# Substitutions in a nanobody designed against a GntR family regulator

The target was a GntR family transcriptional regulator from Actinomycetes.

Target sequence: MTEIPEGYGPDDELDRDAPDPVYLQLAAVLVARIKRGDYPPRRAVPGVDRLVQEFGVARGTARKTLVLLAELGIVRTVVGKGSFVIEQKPSEAEPPNASGEDQADEDGLDRV

Starting nanobody sequence: EVQLQASGGGFVQPGGSLRLSCAASGATFLTIAMGWFRQAPGKEREFVSAINGLNPSTHYYADSVKGRFTISRDNSKNTVYLQMNSLRAEDTATYYCAWEKRLLGGKSKYYWGQGTQVTVSS

Predicted starting complex, target first:
Amino acid sequence: MTEIPEGYGPDDELDRDAPDPVYLQLAAVLVARIKRGDYPPRRAVPGVDRLVQEFGVARGTARKTLVLLAELGIVRTVVGKGSFVIEQKPSEAEPPNASGEDQADEDGLDRV
Amino acid sequence: EVQLQASGGGFVQPGGSLRLSCAASGATFLTIAMGWFRQAPGKEREFVSAINGLNPSTHYYADSVKGRFTISRDNSKNTVYLQMNSLRAEDTATYYCAWEKRLLGGKSKYYWGQGTQVTVSS
């Protein structure tokens, strides 16, 4: 499963020698910038050309990053306009997995 | 692997206050939401409060706790807090912290901590 790694800040440099693929690192930086408020809901993140310019990545890498953010529902791509940040709302949560937790009906509170 | 450690529960009289903490450690993941749920004996688990992970100034509260509970986050410690004031007997429950991860296709998965007991009684 492809996951955006945590631990990247909005001004971090990409490291092609790190174990995370560069497009995942770039996605993490962009998510950090979204969290910082650089790209509020309904605003576009930088497009391919801007990402290449700023981060020195190949165009394919920048494109793959934006596709990933769209596939995760973080942005919505509008052809000819950009990839726009989608407002995220917490979903209705599932109940915790009873087998992985010490609830009152299963007793106990400290297993992790 | 993500591990969540909830703490801060206890016994308190009506009108009192408690502060719950939820610290995340272990494997990293994209966090869309961080929050608290509670479950009283014989009841279904219910939503209490959450912070929007991608827009952290946006906070959510169940109607039953608005004005009494305040959620906050310390990103430097990867920790979420729930300040519970003006506690009432109906707040008695096991409180669970949860972190929501976004999956491909827009699905969600929650990671849960162990519960911490809050008991409000005279």

All structures and effects on binding described here came from computation rather than experiment.

## L54F

The first substitution placed phenylalanine at L54 in the binder's CDR2, where leucine had rested against target residues K35, I74 and Q88. The variant was predicted to bind far better and became the baseline.

F54 lay against the target's V31, K35 and Q88, suggesting that the larger ring reached more of the nonpolar helix surface. The binder also moved: its T28 backbone formed a hydrogen bond with target E6, its F29 met target I4 and A28, and its L103 left target M1.

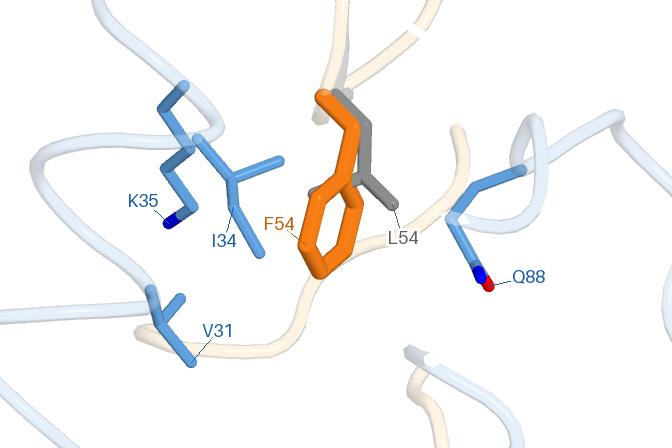
L54F beside target V31, I34, K35 and Q88, with the old side chain in gray overlaid on the new pose, the new side chain in orange and target residues in blue. The close-ups each come from a single predicted structure, whose polar contacts are dashed; the text counts only contacts that most of the models share.

## L30W

In CDR1, L30 sat against the target's I4, V31 and L72 and was exchanged for tryptophan. This variant came out far behind in the prediction, so leucine stayed. The binder could not be placed reliably on the target, perhaps because the indole was too bulky for the space among these nonpolar residues.

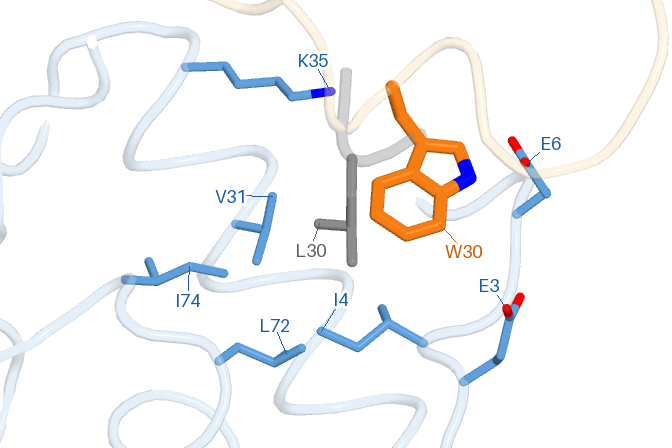
L30W overlaid on the baseline pose, with target residues including I4, V31, L72 and I74.

## F54Y

Tyrosine added a hydroxyl to binder F54, whose ring contacted target V31, K35 and Q88. By the model, the variant was much less likely to bind, and F54 was retained. No dependable arrangement of the complex emerged. The hydroxyl may have crowded the site or been buried without a hydrogen-bond partner.

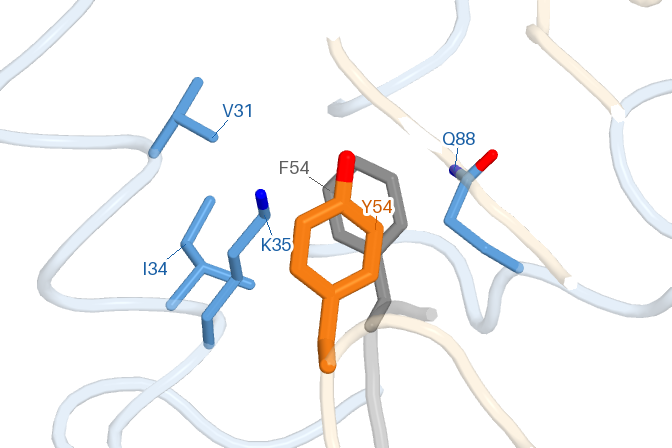
F54Y superimposed on the baseline pose near target V31, I34, K35 and Q88.

## L104I

CDR3 residue L104, which touched the target's T2 and L72, was replaced by its isomer isoleucine. Predicted binding was essentially unchanged, and the substitution was not adopted. In a shifted pose, I104 packed against target L72 but no longer T2, so an aliphatic contact with L72 may have been sufficient.

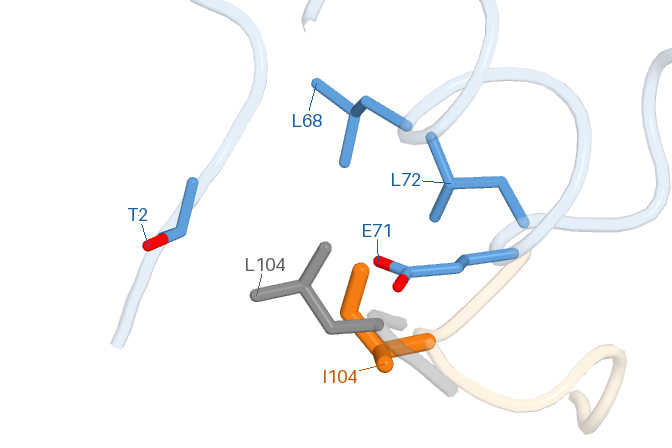
L104I with target T2, L68, E71 and L72.

## N52W

Tryptophan was introduced at N52, a CDR2 residue hydrogen-bonded to the backbone of target Q88. The substitution was expected to reduce affinity sharply and was discarded. The model found no convincing bound position. A small amide can approach a backbone closely, whereas the indole probably obstructed that approach and sacrificed the bond.

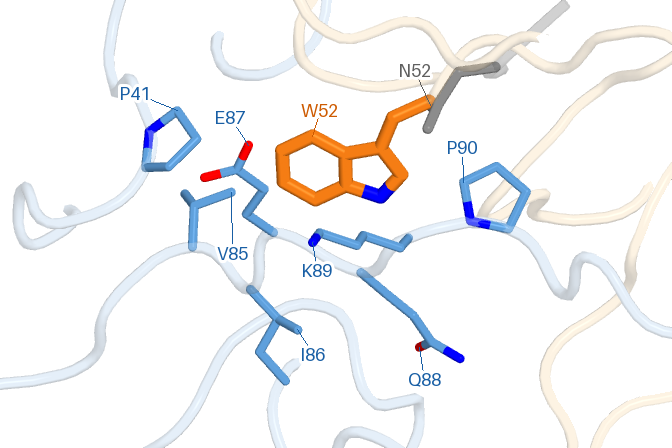
N52W alongside target P41 and the stretch from V85 to P90.

## R102S

R102 in CDR3 leaned on target L72 and hydrogen-bonded to target Q88. With serine in its place, the binder was predicted to bind far worse, and the baseline stood. The complex was too uncertain for contacts to be assigned, but serine was presumably too short to perform either of arginine's roles.

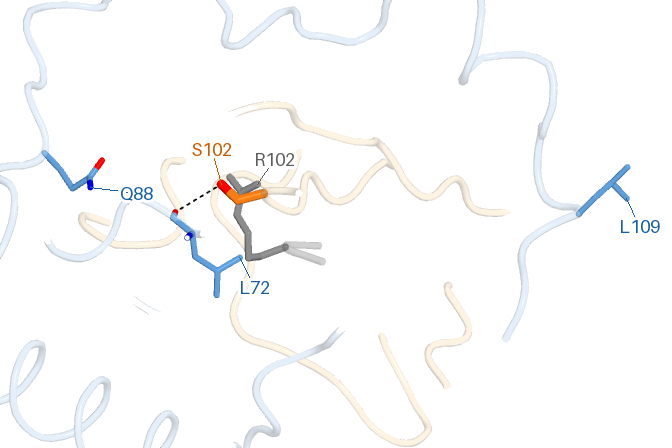
R102S near target L72, Q88 and L109.

## L103D

The neighbouring binder residue, L103, only grazed target L72 and was changed to aspartate. The variant came out behind in the prediction and was dropped.

D103 made marginal contact with target M1 and L72, while the repositioned binder gained a hydrogen bond from its Y110 to target S91. These contacts did not explain the decline, although an added negative charge may have been unwelcome near the target's acidic residues.

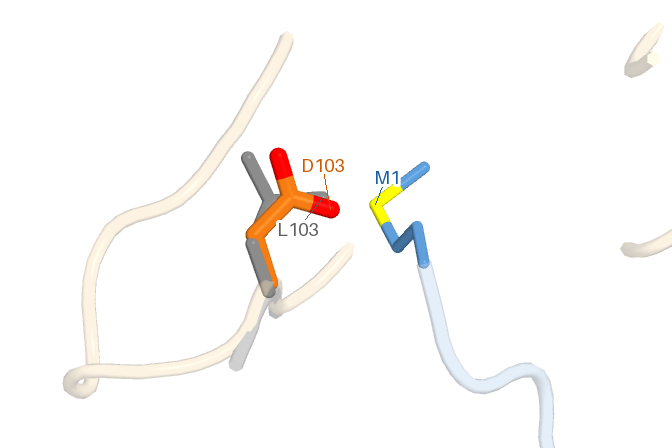
L103D with target M1.

## L30F

Phenylalanine was next tried at binder L30, in the nonpolar patch formed by target I4, V31 and L72. The model rated this variant much less likely to bind, and leucine was again kept. As with tryptophan, no reliable pose was obtained. Together, the two results suggested that the site had room for an aliphatic side chain but not an aromatic ring.

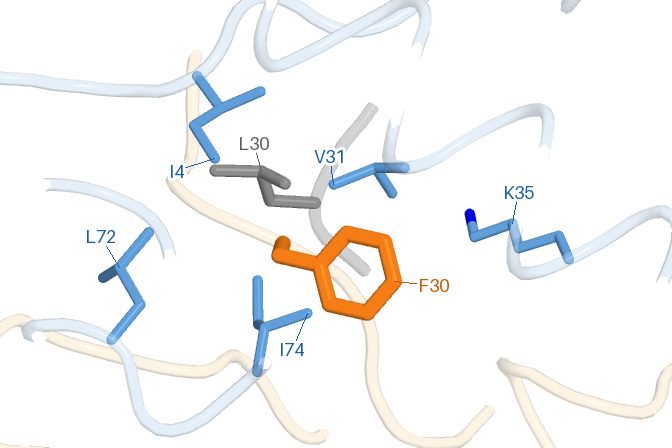
L30F among target I4, V31, K35, L72 and I74.

## G106P

Proline replaced G106 in CDR3, whose backbone had hydrogen-bonded to that of target E71. This was expected to reduce affinity, so glycine remained. The pose changed, and P106 had no persistent contact with the target. Proline lacks an amide hydrogen and restricts backbone geometry, either of which could have disrupted the pairing.

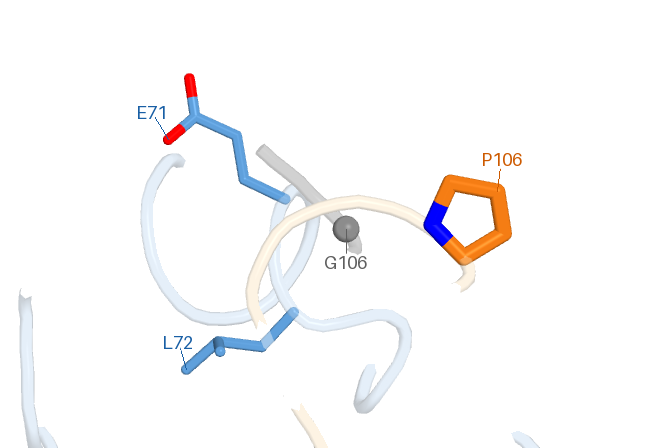
G106P next to target E71 and L72.

## F29V

In CDR1, F29 packed against target I4, A28 and V31, and its backbone hydrogen-bonded to target E6 and K35. Substituting valine was expected to enhance affinity, and the variant, carrying both L54F and F29V, became the baseline.

V29 preserved those backbone bonds and lay against target I4, E6 and V31. As the binder resettled, its T28 gained a side-chain hydrogen bond to target E6, while its L30 and I32 lost contact with target V31 and K89, respectively. The smaller side chain may have let the loop sit more favorably against E6.

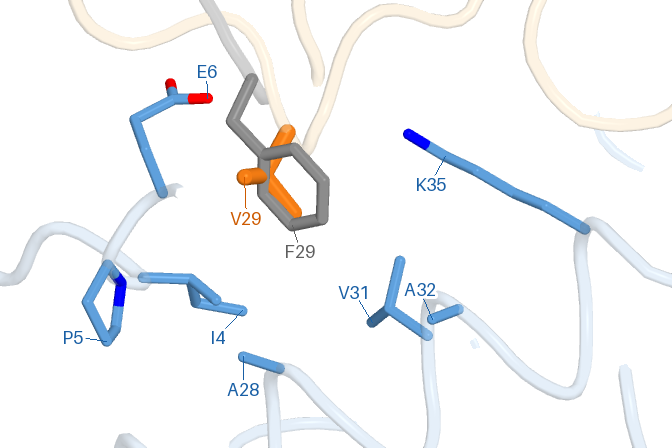
F29V with target residues including I4, E6, A28, V31 and K35.

## I32T

Binder I32, a CDR1 residue resting on target Q88, was changed to the smaller and more polar threonine. The variant was predicted to bind far worse and was not carried forward. In the altered pose, T32 only brushed target Q88 and P90. Isoleucine's nonpolar bulk was probably needed to fill the space against this target loop.

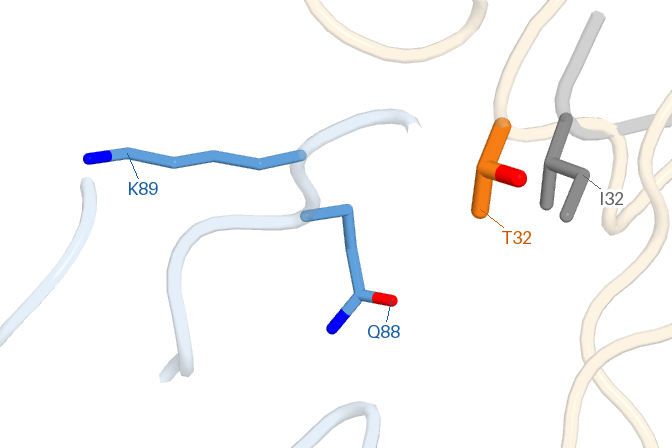
I32T beside target Q88 and K89.

## S57T

S57 in CDR2 had no lasting contact with the target and was replaced by threonine. The variant came out about level in the prediction, leaving the baseline as it was. Although the pose moved, T57 also stayed out of steady contact, so its extra methyl group apparently had little to act on.

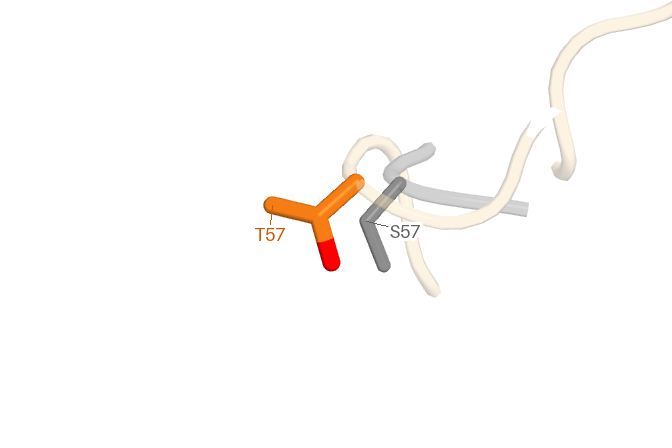
S57T, with no target residue near enough to be shown.

## R102N

Asparagine was substituted for binder R102, which still contacted target L72 and hydrogen-bonded to target Q88. By the model, this variant was less likely to bind, and arginine was retained.

N102 kept a bond to Q88 but gave up the packing against L72. In the accompanying shift, binder I32 reached target K89, and the binder's V29 backbone lost its bond to target E6. Taken with the serine result, this suggested that arginine's length mattered as well as its polar tip.

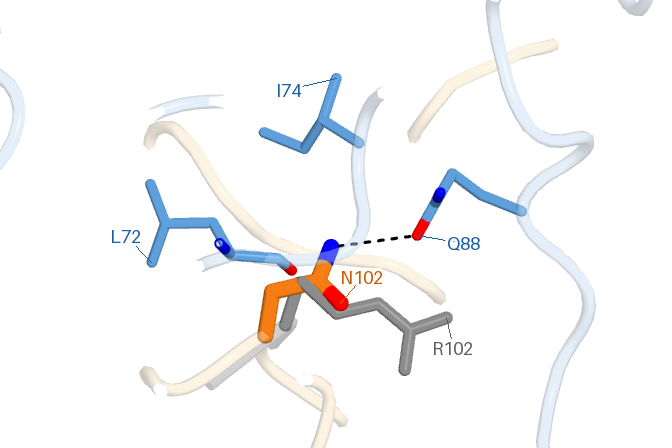
R102N with target L72, I74 and Q88.

## G105E

G105 in CDR3, joined to target E71 by a hydrogen bond between their backbones, was changed to glutamate. Expected affinity stayed much the same, and glycine was kept. E105 maintained the bond, and a change of pose brought binder framework residue F47 against target A93. The position probably tolerated a side chain because its interaction ran through the main chain.

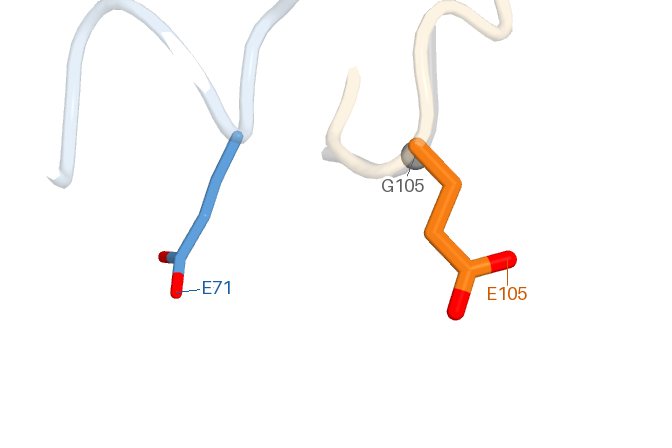
G105E beside target E71.

## E100Y

Tyrosine replaced CDR3 residue E100, which lay against target S91 and hydrogen-bonded to both its backbone and its side chain. The variant fell far behind in the prediction and was set aside.

Y100 rested on target P90 instead, and the bonds to S91 were gone. The displaced binder gained packing between its L30 and target I74, and between its I32 and target K89 and P90. These additions apparently could not replace the carboxylate's specific hold on S91.

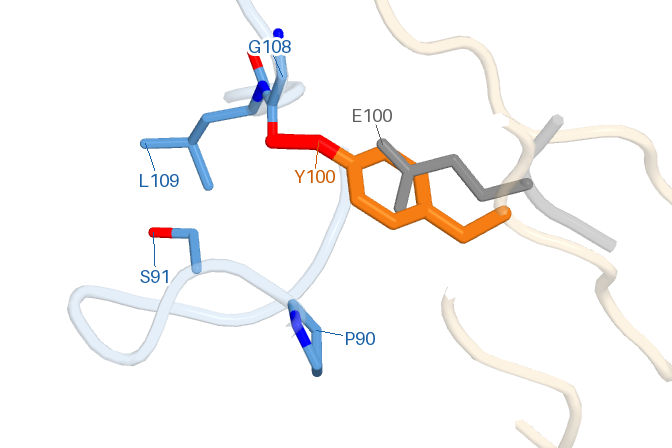
E100Y near target P90, S91, G108 and L109.

## T28V

In CDR1, T28 hydrogen-bonded to target E6 through both backbone and side chain. Valine, similar in shape but lacking the hydroxyl, gave a variant predicted to bind about equally well, and the baseline was unchanged. V28 retained only the backbone bond, which implied that the hydroxyl's bond contributed little and was unlikely by itself to explain the earlier gain from F29V.

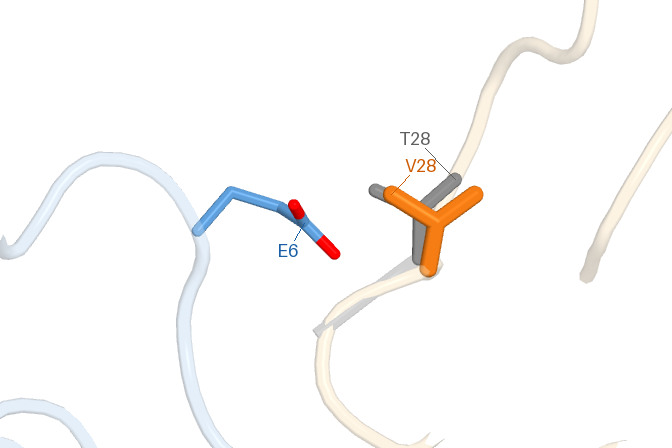
T28V with target E6.

## F54Q

Glutamine was tried at binder F54, which in this baseline contacted target V31, I34, K35, I74 and Q88. The substitution was expected to reduce affinity greatly, so phenylalanine stayed.

Q54 touched target I34 and Q88 and hydrogen-bonded to the backbone of target I86. In the new pose, binder R102 gained a bond to the target's L72 backbone, but binder G106 lost its pairing with target E71, and binder R73 approached the similarly charged target K35. The new polar bonds seemed a poor exchange for the ring's broad nonpolar contact.

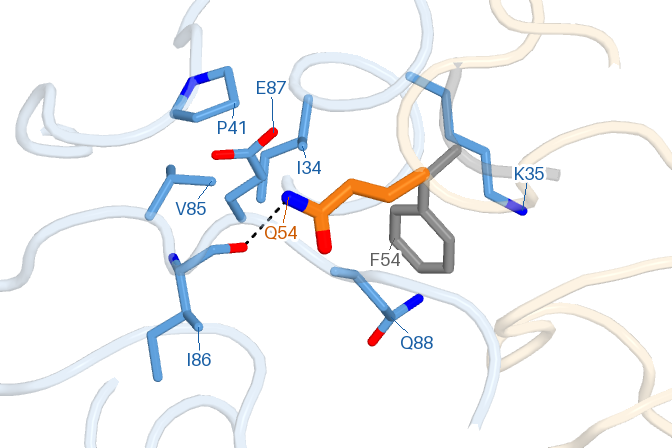
F54Q with target residues including I34, K35, I86 and Q88.

## Y110F

Phenylalanine removed the hydroxyl from Y110 in CDR3, a residue hydrogen-bonded to the backbone of target E92. By the model, the variant was about as likely to bind as the baseline, and it was not adopted. The pose shifted and F110 merely skimmed target S91, suggesting that the lost bond was dispensable.

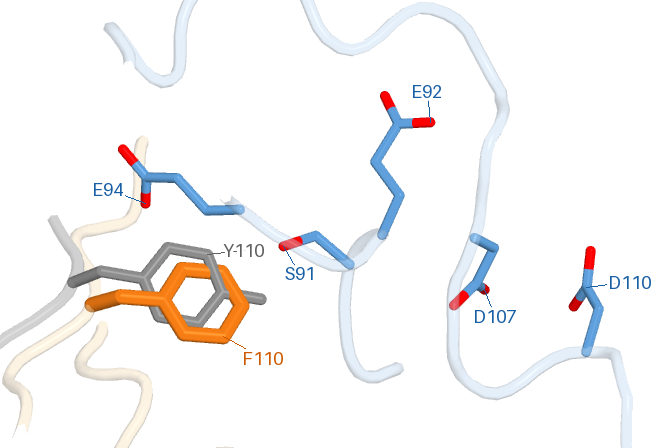
Y110F near target S91, E92, E94, D107 and D110.

## The design carrying F29V and L54F

The best design differed from the starting nanobody by F29V and L54F. It was predicted to bind far better than the start, although its interface was modelled with only moderate confidence.

Final nanobody sequence: EVQLQASGGGFVQPGGSLRLSCAASGATVLTIAMGWFRQAPGKEREFVSAINGFNPSTHYYADSVKGRFTISRDNSKNTVYLQMNSLRAEDTATYYCAWEKRLLGGKSKYYWGQGTQVTVSS

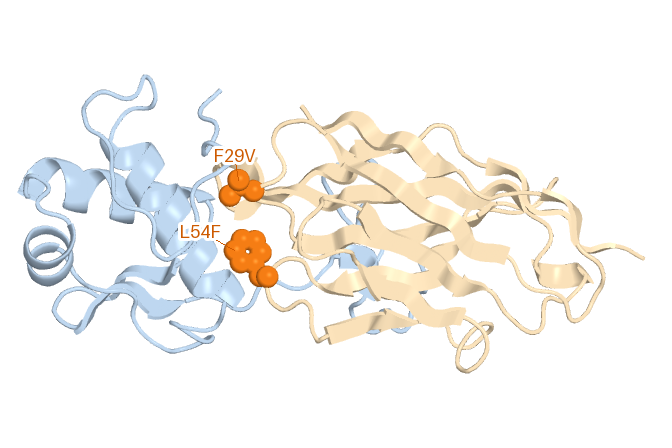
The whole final complex, with the target in pale blue, the binder in pale orange and the side chains introduced by F29V and L54F as orange spheres.

## What the predictions favored against this target

The predictions favored nonpolar side chains of carefully matched size against the target surface around I4, V31, I34, L72 and I74. On the binder, this meant phenylalanine at position 54, valine rather than phenylalanine at 29, and leucine at 30, with either leucine or isoleucine at 104.

Along the target's Q88 to S91 segment, the model preferred the binder's nonpolar I32, a compact amide at N52 and a carboxylate at E100, with the long R102 bridging target Q88 and L72. Binder G106 appeared useful for backbone pairing with target E71. Binder positions 28, 57, 105 and 110 each tolerated the one substitution tried, without clear benefit.

The binder changes to avoid, by these predictions, were aromatic bulk at 30, 52 or 100, a hydroxyl-bearing ring or an amide at 54, shorter polar residues at 32 or 102, aspartate at 103 and proline at 106.